Scientist: The target is a beta-lactamase-inhibitor-like PepSY-like domain-containing protein from Bacteroidota.

Target sequence: MQFKLTLLALFAVSISFGQNLKTFTVTMHPDSLPWLSVKKQKAYNTGEAATVKEELDFAIIPTPSGKSVTTEWFNMKATNEKVPAHLTGTATKIAAISFDNDQFTKCKTVADLKRMTGYLTTNSLANFAVIRNSPDYYQRCFIIESTDGKRGLLFVTEMGNGTLKVEAKTE

Starting minibinder: MKKKIIVIRKKPPSPVDDAIKEAKEVLREKGEDPEEASVEFFVDPETNKIVLVRVENILYIIDVKEED

Predicted structure:
Amino acid sequence: MQFKLTLLALFAVSISFGQNLKTFTVTMHPDSLPWLSVKKQKAYNTGEAATVKEELDFAIIPTPSGKSVTTEWFNMKATNEKVPAHLTGTATKIAAISFDNDQFTKCKTVADLKRMTGYLTTNSLANFAVIRNSPDYYQRCFIIESTDGKRGLLFVTEMGNGTLKVEAKTE
Amino acid sequence: MKKKIIVIRKKPPSPVDDAIKEAKEVLREKGEDPEEASVEFFVDPETNKIVLVRVENILYIIDVKEED
């Protein structure tokens, strides 16, 4: 009978790894929709963000660098002066990762995400990341990790005039 | 103008962790907060392994060969 119990356990593990990631797409803009909640799957303007507090994950801030298009991403625990102190939210961590569109598209299940990112630890991520959304850079993706250990990918595409399309795949 | 890039090679068994640990120590010695530093991971699309890590102006080359 041990053989049958072992087989059932292997099957249960396979089902768990086959779970599809949650997916959503939002539009963000540093001036009009700079706040993101992954759990709510929505971007917010500043007035709306005040009502979402504990579920806000990230802010995008206009780039002062003089480079082409760059976007600074801060979680709500960052101490940077550009993140308003009166808005609070999660401590979801973030880092840039060089996944291209093909790699992002192929990431469909929790098992795919774990295989693609599992060699990174929480200590590898931070409260801040920068991605350059231009053809001169292959960085178009962030890895994120919430405090409960769930991970996600954000694939960011510039649509013009500072508007960003953010495609998310999350546990 | 960007800062000069500093290139450091990290070797097995744990070159990514070693790079992150060293980068955090360097930042703390400078009085900077490691959680506020930009970290970028560069992945080889064929092997799905990290081959470069950039922390601010330091580029870590990740030597994943082991060797035998």

Colleague: All structures and outcomes here are predicted by a model, not measured.

Scientist: The first round changes binder position 16 from V to P. V16, in the first helix, makes no steady target contact. Is this a predicted improvement?

Colleague: No, a regression, with no reliable binding pose. Proline can disturb helices, but the contacts offer no explanation.

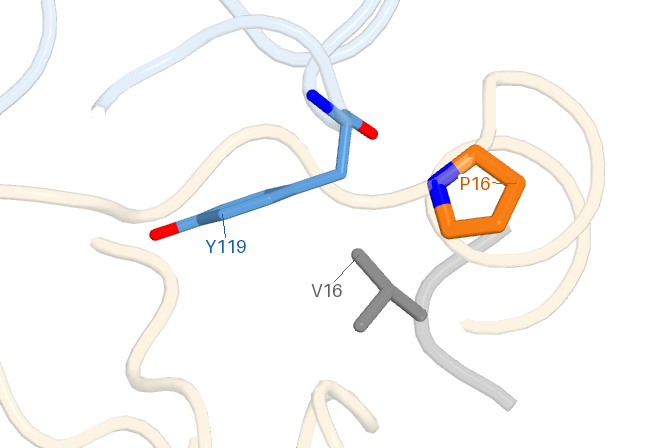
V to P at position 16 near target Y119, overlaid on the earlier pose, with the old side chain gray, the new orange and target residues blue. The close-ups each come from a single predicted structure, whose polar contacts are dashed; the description keeps to bonds found in a majority of the models.

Scientist: Next come E to F at position 36, A to I at 37 and E to N at 40. Loop residue E36 contacts target A78 and T79, A37 grazes target A126 and F128, and E40, in the second strand, rests against target A96. Do these enhance predicted binding?

Colleague: No, they reduce it. The pose becomes uncertain, and no single substitution can be blamed.

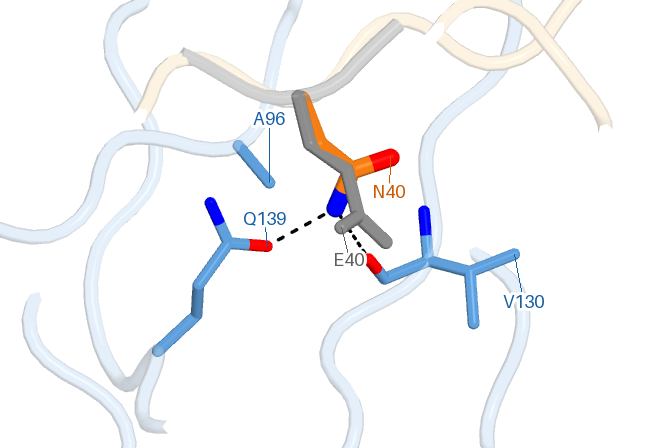
E to N at position 40, with target A96, V130 and Q139.

Scientist: Take K to I at position 24, E to R at 35 and I to D at 50. Helix residue K24 hydrogen-bonds to target N123, loop residue E35 bonds with target K93 and N127, and third-strand I50 lies against target Y119 and L120. Favourable or unfavourable?

Colleague: Predicted unfavourable, without a dependable pose. Possibly R35 repels target K93, or charged D50 suits its hydrophobic neighbours poorly.

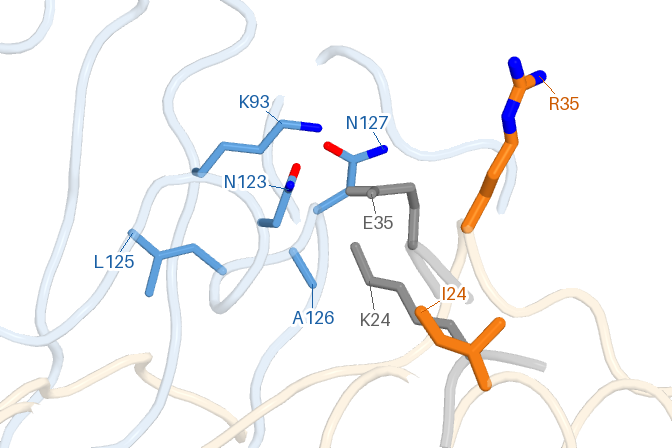
E to R at position 35 and K to I at 24, overlaid on the earlier pose, with target K93, N123 and N127.

Scientist: Would P to K at position 45 outcompete the baseline? This loop proline only brushes target Q103.

Colleague: Plausibly, yes: it is predicted to bind better and becomes the baseline. K45 forms salt bridges with target D100 and D102 and packs against Q103. Its positive charge probably complements that acidic patch.

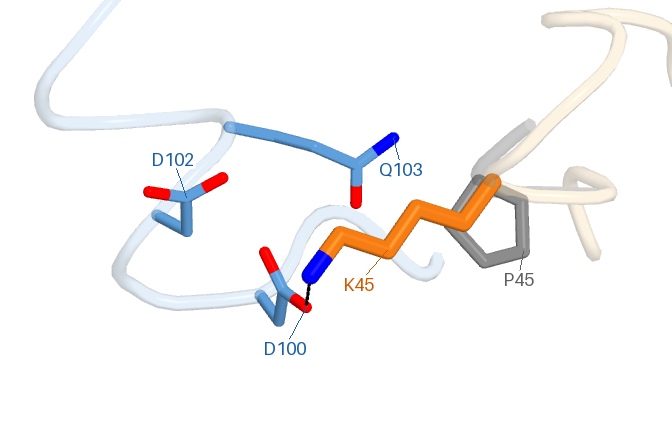
P to K at position 45, with target D100, D102 and Q103.

Scientist: Is F to D at position 41 an improvement? F41, in the second strand, packs against target A95, I97, L120 and S124, while its backbone pairs with A96 and S98.

Colleague: No, a large predicted regression, with no trustworthy pose. Placing a charge against this largely hydrophobic patch is probably costly.

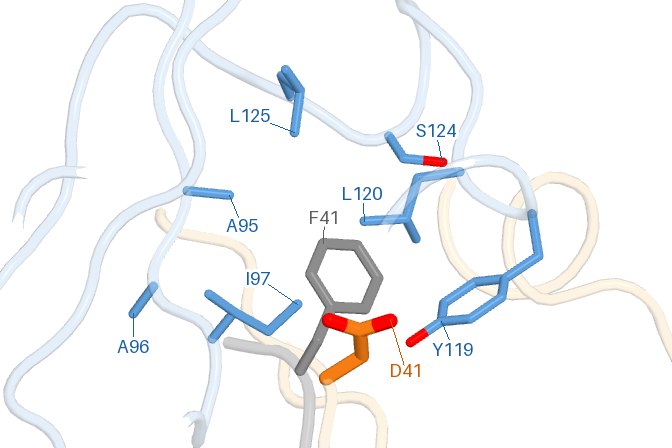
F to D at position 41, overlaid on the earlier pose, with target A95, I97, L120 and S124.

Scientist: Consider E to D at position 35, F to W at 41 and K to R at 45. The old residues engage target K93 and N127, the hydrophobic patch and the acidic patch, respectively. Is binding enhanced?

Colleague: No, predicted binding falls. The shorter D35 loses its bonds, W41 keeps the backbone pairing but leaves target A95, and R45 bridges to target D100 but not D102. Binder K24 also releases target N123. Any of these losses could contribute.

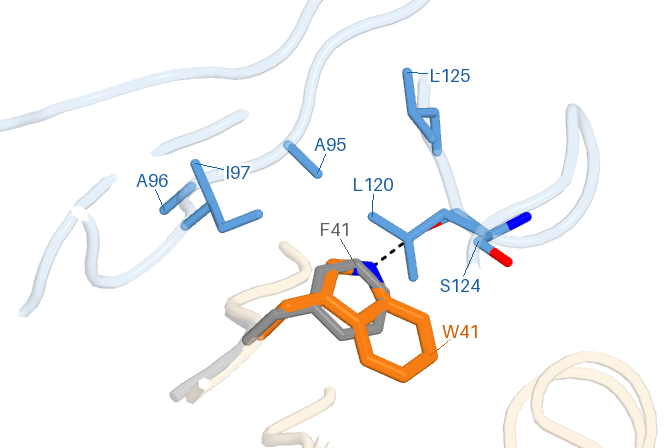
F to W at position 41, with target A95, I97, L120 and S124.

Scientist: How about V to M at position 39, E to A at 40 and N to T at 48? V39 pairs with the backbone of target A96, and E40 now forms a salt bridge with target R132. Third-strand N48 grazes the target around R115.

Colleague: Strongly unfavourable in the prediction, which finds no convincing pose. Removing the salt bridge may matter, but that change isn't isolated.

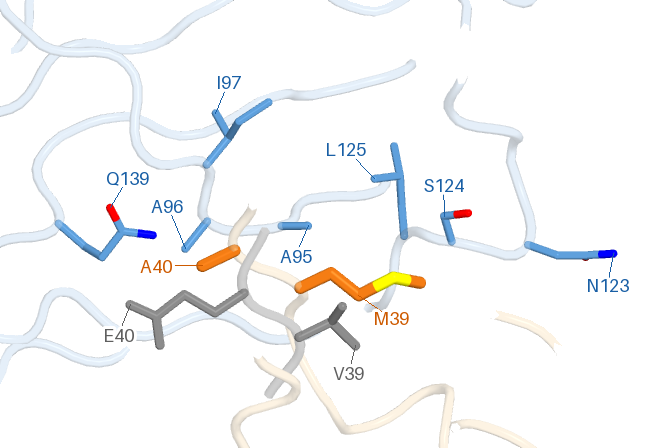
V to M at position 39 and E to A at 40, overlaid on the earlier pose, with target A95, A96 and Q139.

Scientist: Would F to T at position 41, replacing the ring on the hydrophobic patch, outcompete the baseline?

Colleague: No, it is expected to lose badly, and its pose is unresolved. Small, polar threonine probably cannot reproduce the ring's packing.

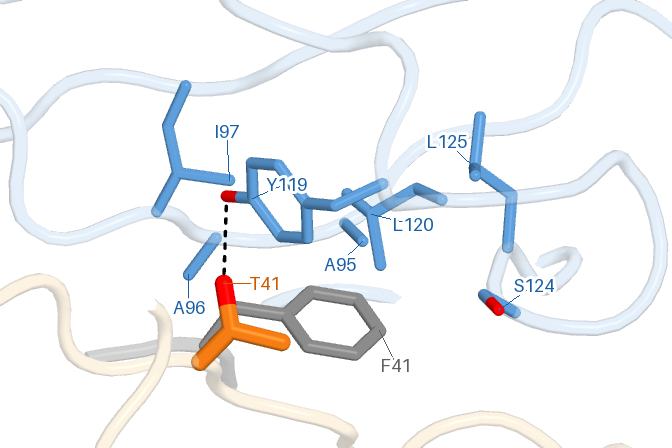
F to T at position 41, with target A95, I97 and L120.

Scientist: Next door, F42 leans on target Q139. Is F to S at position 42 an improvement?

Colleague: No, predicted binding is neither better nor worse, so the baseline stays. S42 only skims target S98, suggesting this ring contributes little.

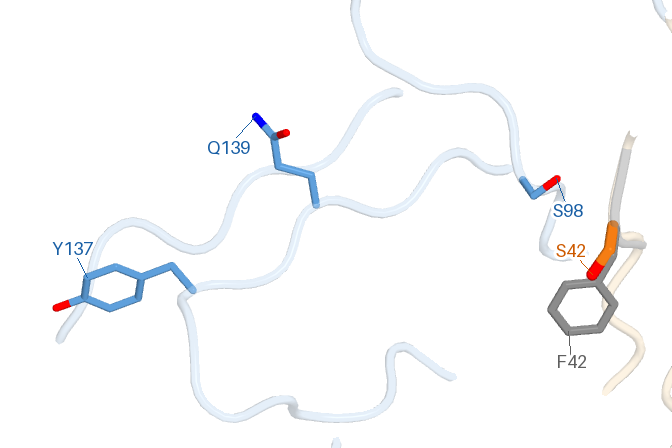
F to S at position 42, with target S98, Y137 and Q139.

Scientist: Now E to W at position 35, F to L at 42 and R to I at 54. E35 bridges to target K93, F42 touches target Q139, and third-strand R54 sits near the like-charged target R132. Do they enhance binding?

Colleague: No, the model predicts a reduction. W35 trades the salt bridge for packing on target K93, L125 and A126, L42 meets target S98, and I54 has no steady partner. Binder E40 gains a bridge to target R140, but the gains apparently don't offset the losses.

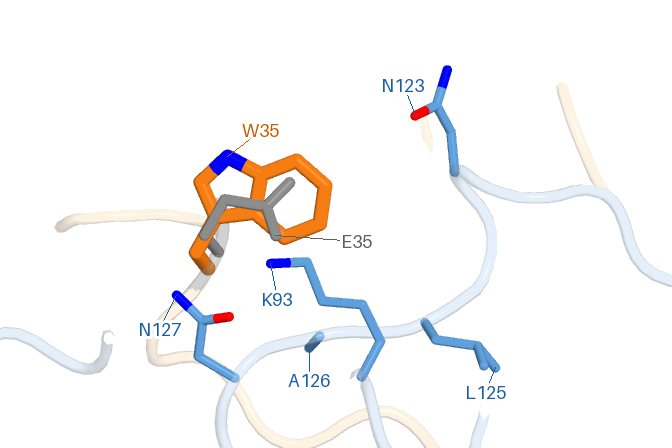
E to W at position 35, with target K93, L125, A126 and N127.

Scientist: Is F to A at position 41, again replacing the ring on the hydrophobic patch, favourable or unfavourable?

Colleague: Predicted unfavourable. A41 keeps the backbone pairing but packs only against target L120, so lost packing probably hurts. It fares less badly than aspartate or threonine, suggesting size isn't everything.

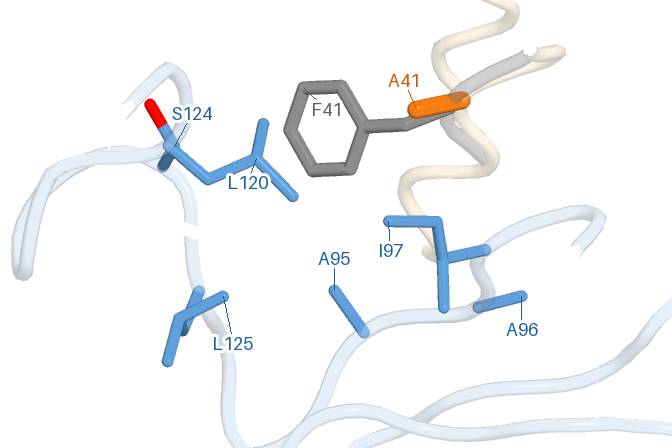
F to A at position 41, with target A96, I97 and L120.

Scientist: Would F to V at position 41, F to Y at 42 and K to T at 45 outcompete the baseline? The old residues touch the hydrophobic patch, target Q139 and the acidic patch, respectively.

Colleague: No, the prediction has them losing heavily, with no credible pose. Removing both the ring at 41 and the charge at 45 is a plausible cause.

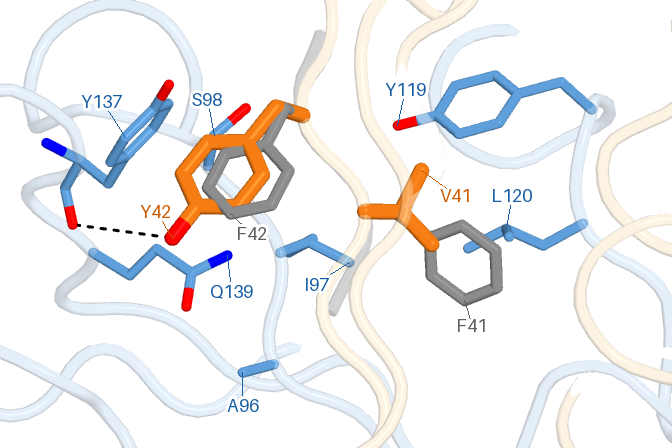
F to V at position 41 and F to Y at 42, with target I97, L120 and Q139.

Scientist: Take S to L at position 14, V to P at 16 and E to Q at 36. Loop residue S14 and helix residue V16 lack steady target contacts, while E36 packs on target A78 and hydrogen-bonds to the T79 backbone. An improvement?

Colleague: Yes, a large predicted one, and all three enter the baseline. Q36 keeps that bond and now packs on T79, while L14 and P16 make no steady contact. Binder D17 gains hydrogen bonds to target T121 and S124, although binder K24 and E35 lose their bonds. The helix may sit differently, but no substitution can take sole credit. Proline alone hurt earlier, so context seems to matter.

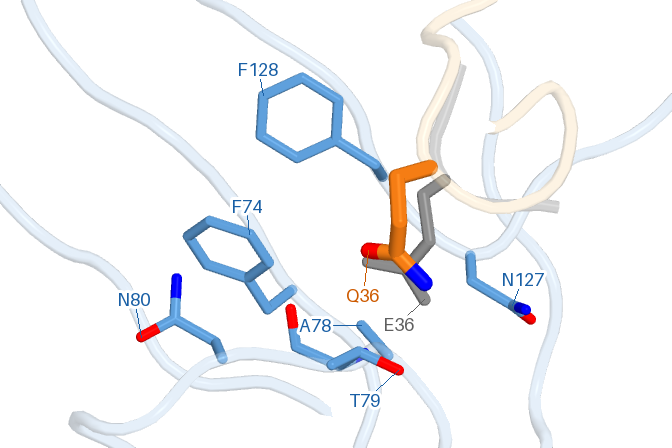
E to Q at position 36, with target A78, T79 and N80.

Scientist: Does K to A at position 45 enhance binding? K45 still bridges to target D100 and D102.

Colleague: No, it reduces predicted binding. A45 merely grazes target Q103, which supports the value of those salt bridges.

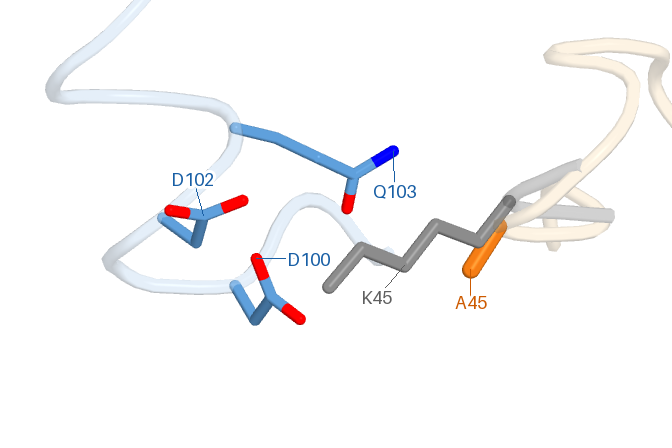
K to A at position 45, with target D100, D102 and Q103.

Scientist: What about V to L at position 26, a helix site without steady target contact? Favourable or unfavourable?

Colleague: Neither; the prediction looks neutral, and the baseline stands. L26 also stays off the target, and added packing of binder K45 on target D100 brings no evident benefit.

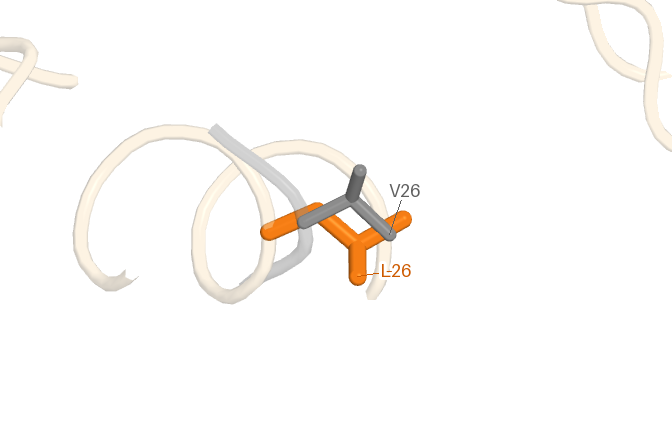
V to L at position 26, with no target residue close enough to draw.

Scientist: Would N to H at position 48 outcompete the baseline? N48 now hydrogen-bonds to the backbone of target R115.

Colleague: No, it is predicted to lose by a wide margin. H48 packs on target M116 instead of making that bond. Binder Q36 loses its bond to target T79, and K45 loses target D102 and Q103. The bulkier ring may shift the whole binder.

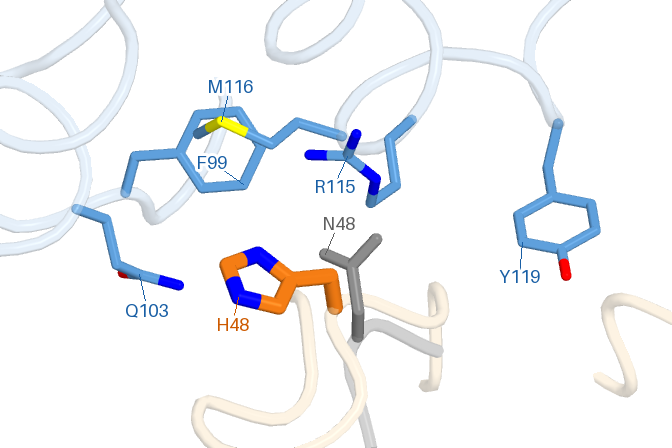
N to H at position 48, with target R115, M116 and Y119.

Scientist: Is V to F at position 64, a loop site with no steady target contact, an improvement?

Colleague: No, predicted binding is about the same, probably because F64 also stays clear of the target. The baseline is kept.

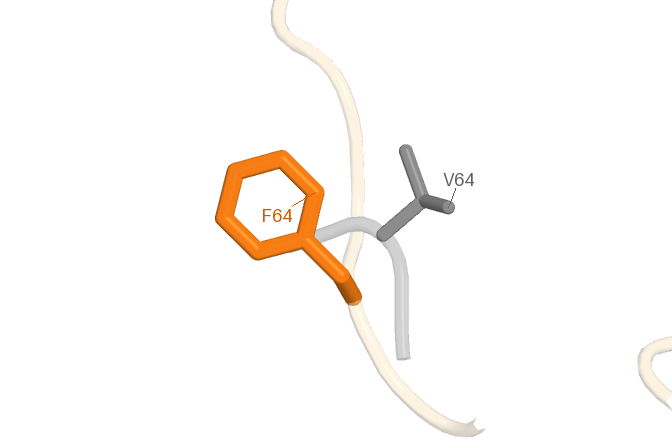
V to F at position 64, with no target residue close enough to draw.

Scientist: Which design comes out best overall?

Colleague: The one carrying L14, P16, Q36 and K45. It has a confidently modelled interface and is predicted to bind far better than the start.

Final sequence: MKKKIIVIRKKPPLPPDDAIKEAKEVLREKGEDPEQASVEFFVDKETNKIVLVRVENILYIIDVKEED

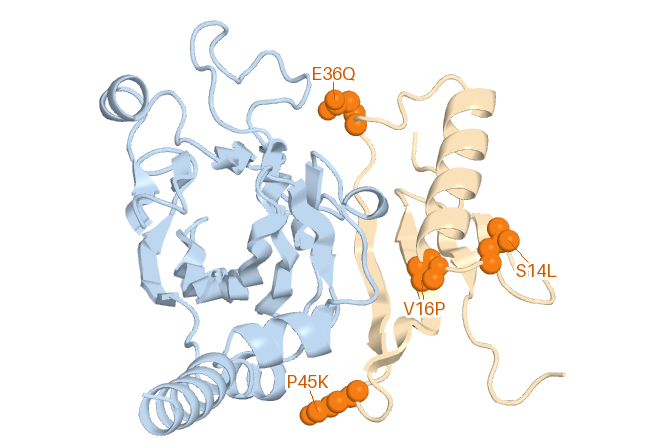
The final complex, with the target pale blue, the binder pale orange and side chains that differ from the start as orange spheres.

Scientist: So what does this target want from a binder?

Colleague: The predictions favour a binder strand, positions 39 to 43, paired with the backbone of target A96 and S98. They favour phenylalanine at 41 for the hydrophobic patch, lysine at 45 for target D100 and D102, and asparagine over histidine at 48 for the target R115 backbone.

The best model also has polar D17 bonding to target T121 and S124, Q36 to T79 and acidic E40 to R132, with hydrophobic V43 against target I97 and F99 and I50 against Y119. None of these was tested alone.

Binder positions 26, 42 and 64 tolerate the substitutions tried. The predictions argue against small or polar residues at 41, losing the charge at 45 and placing a bulkier ring at 48.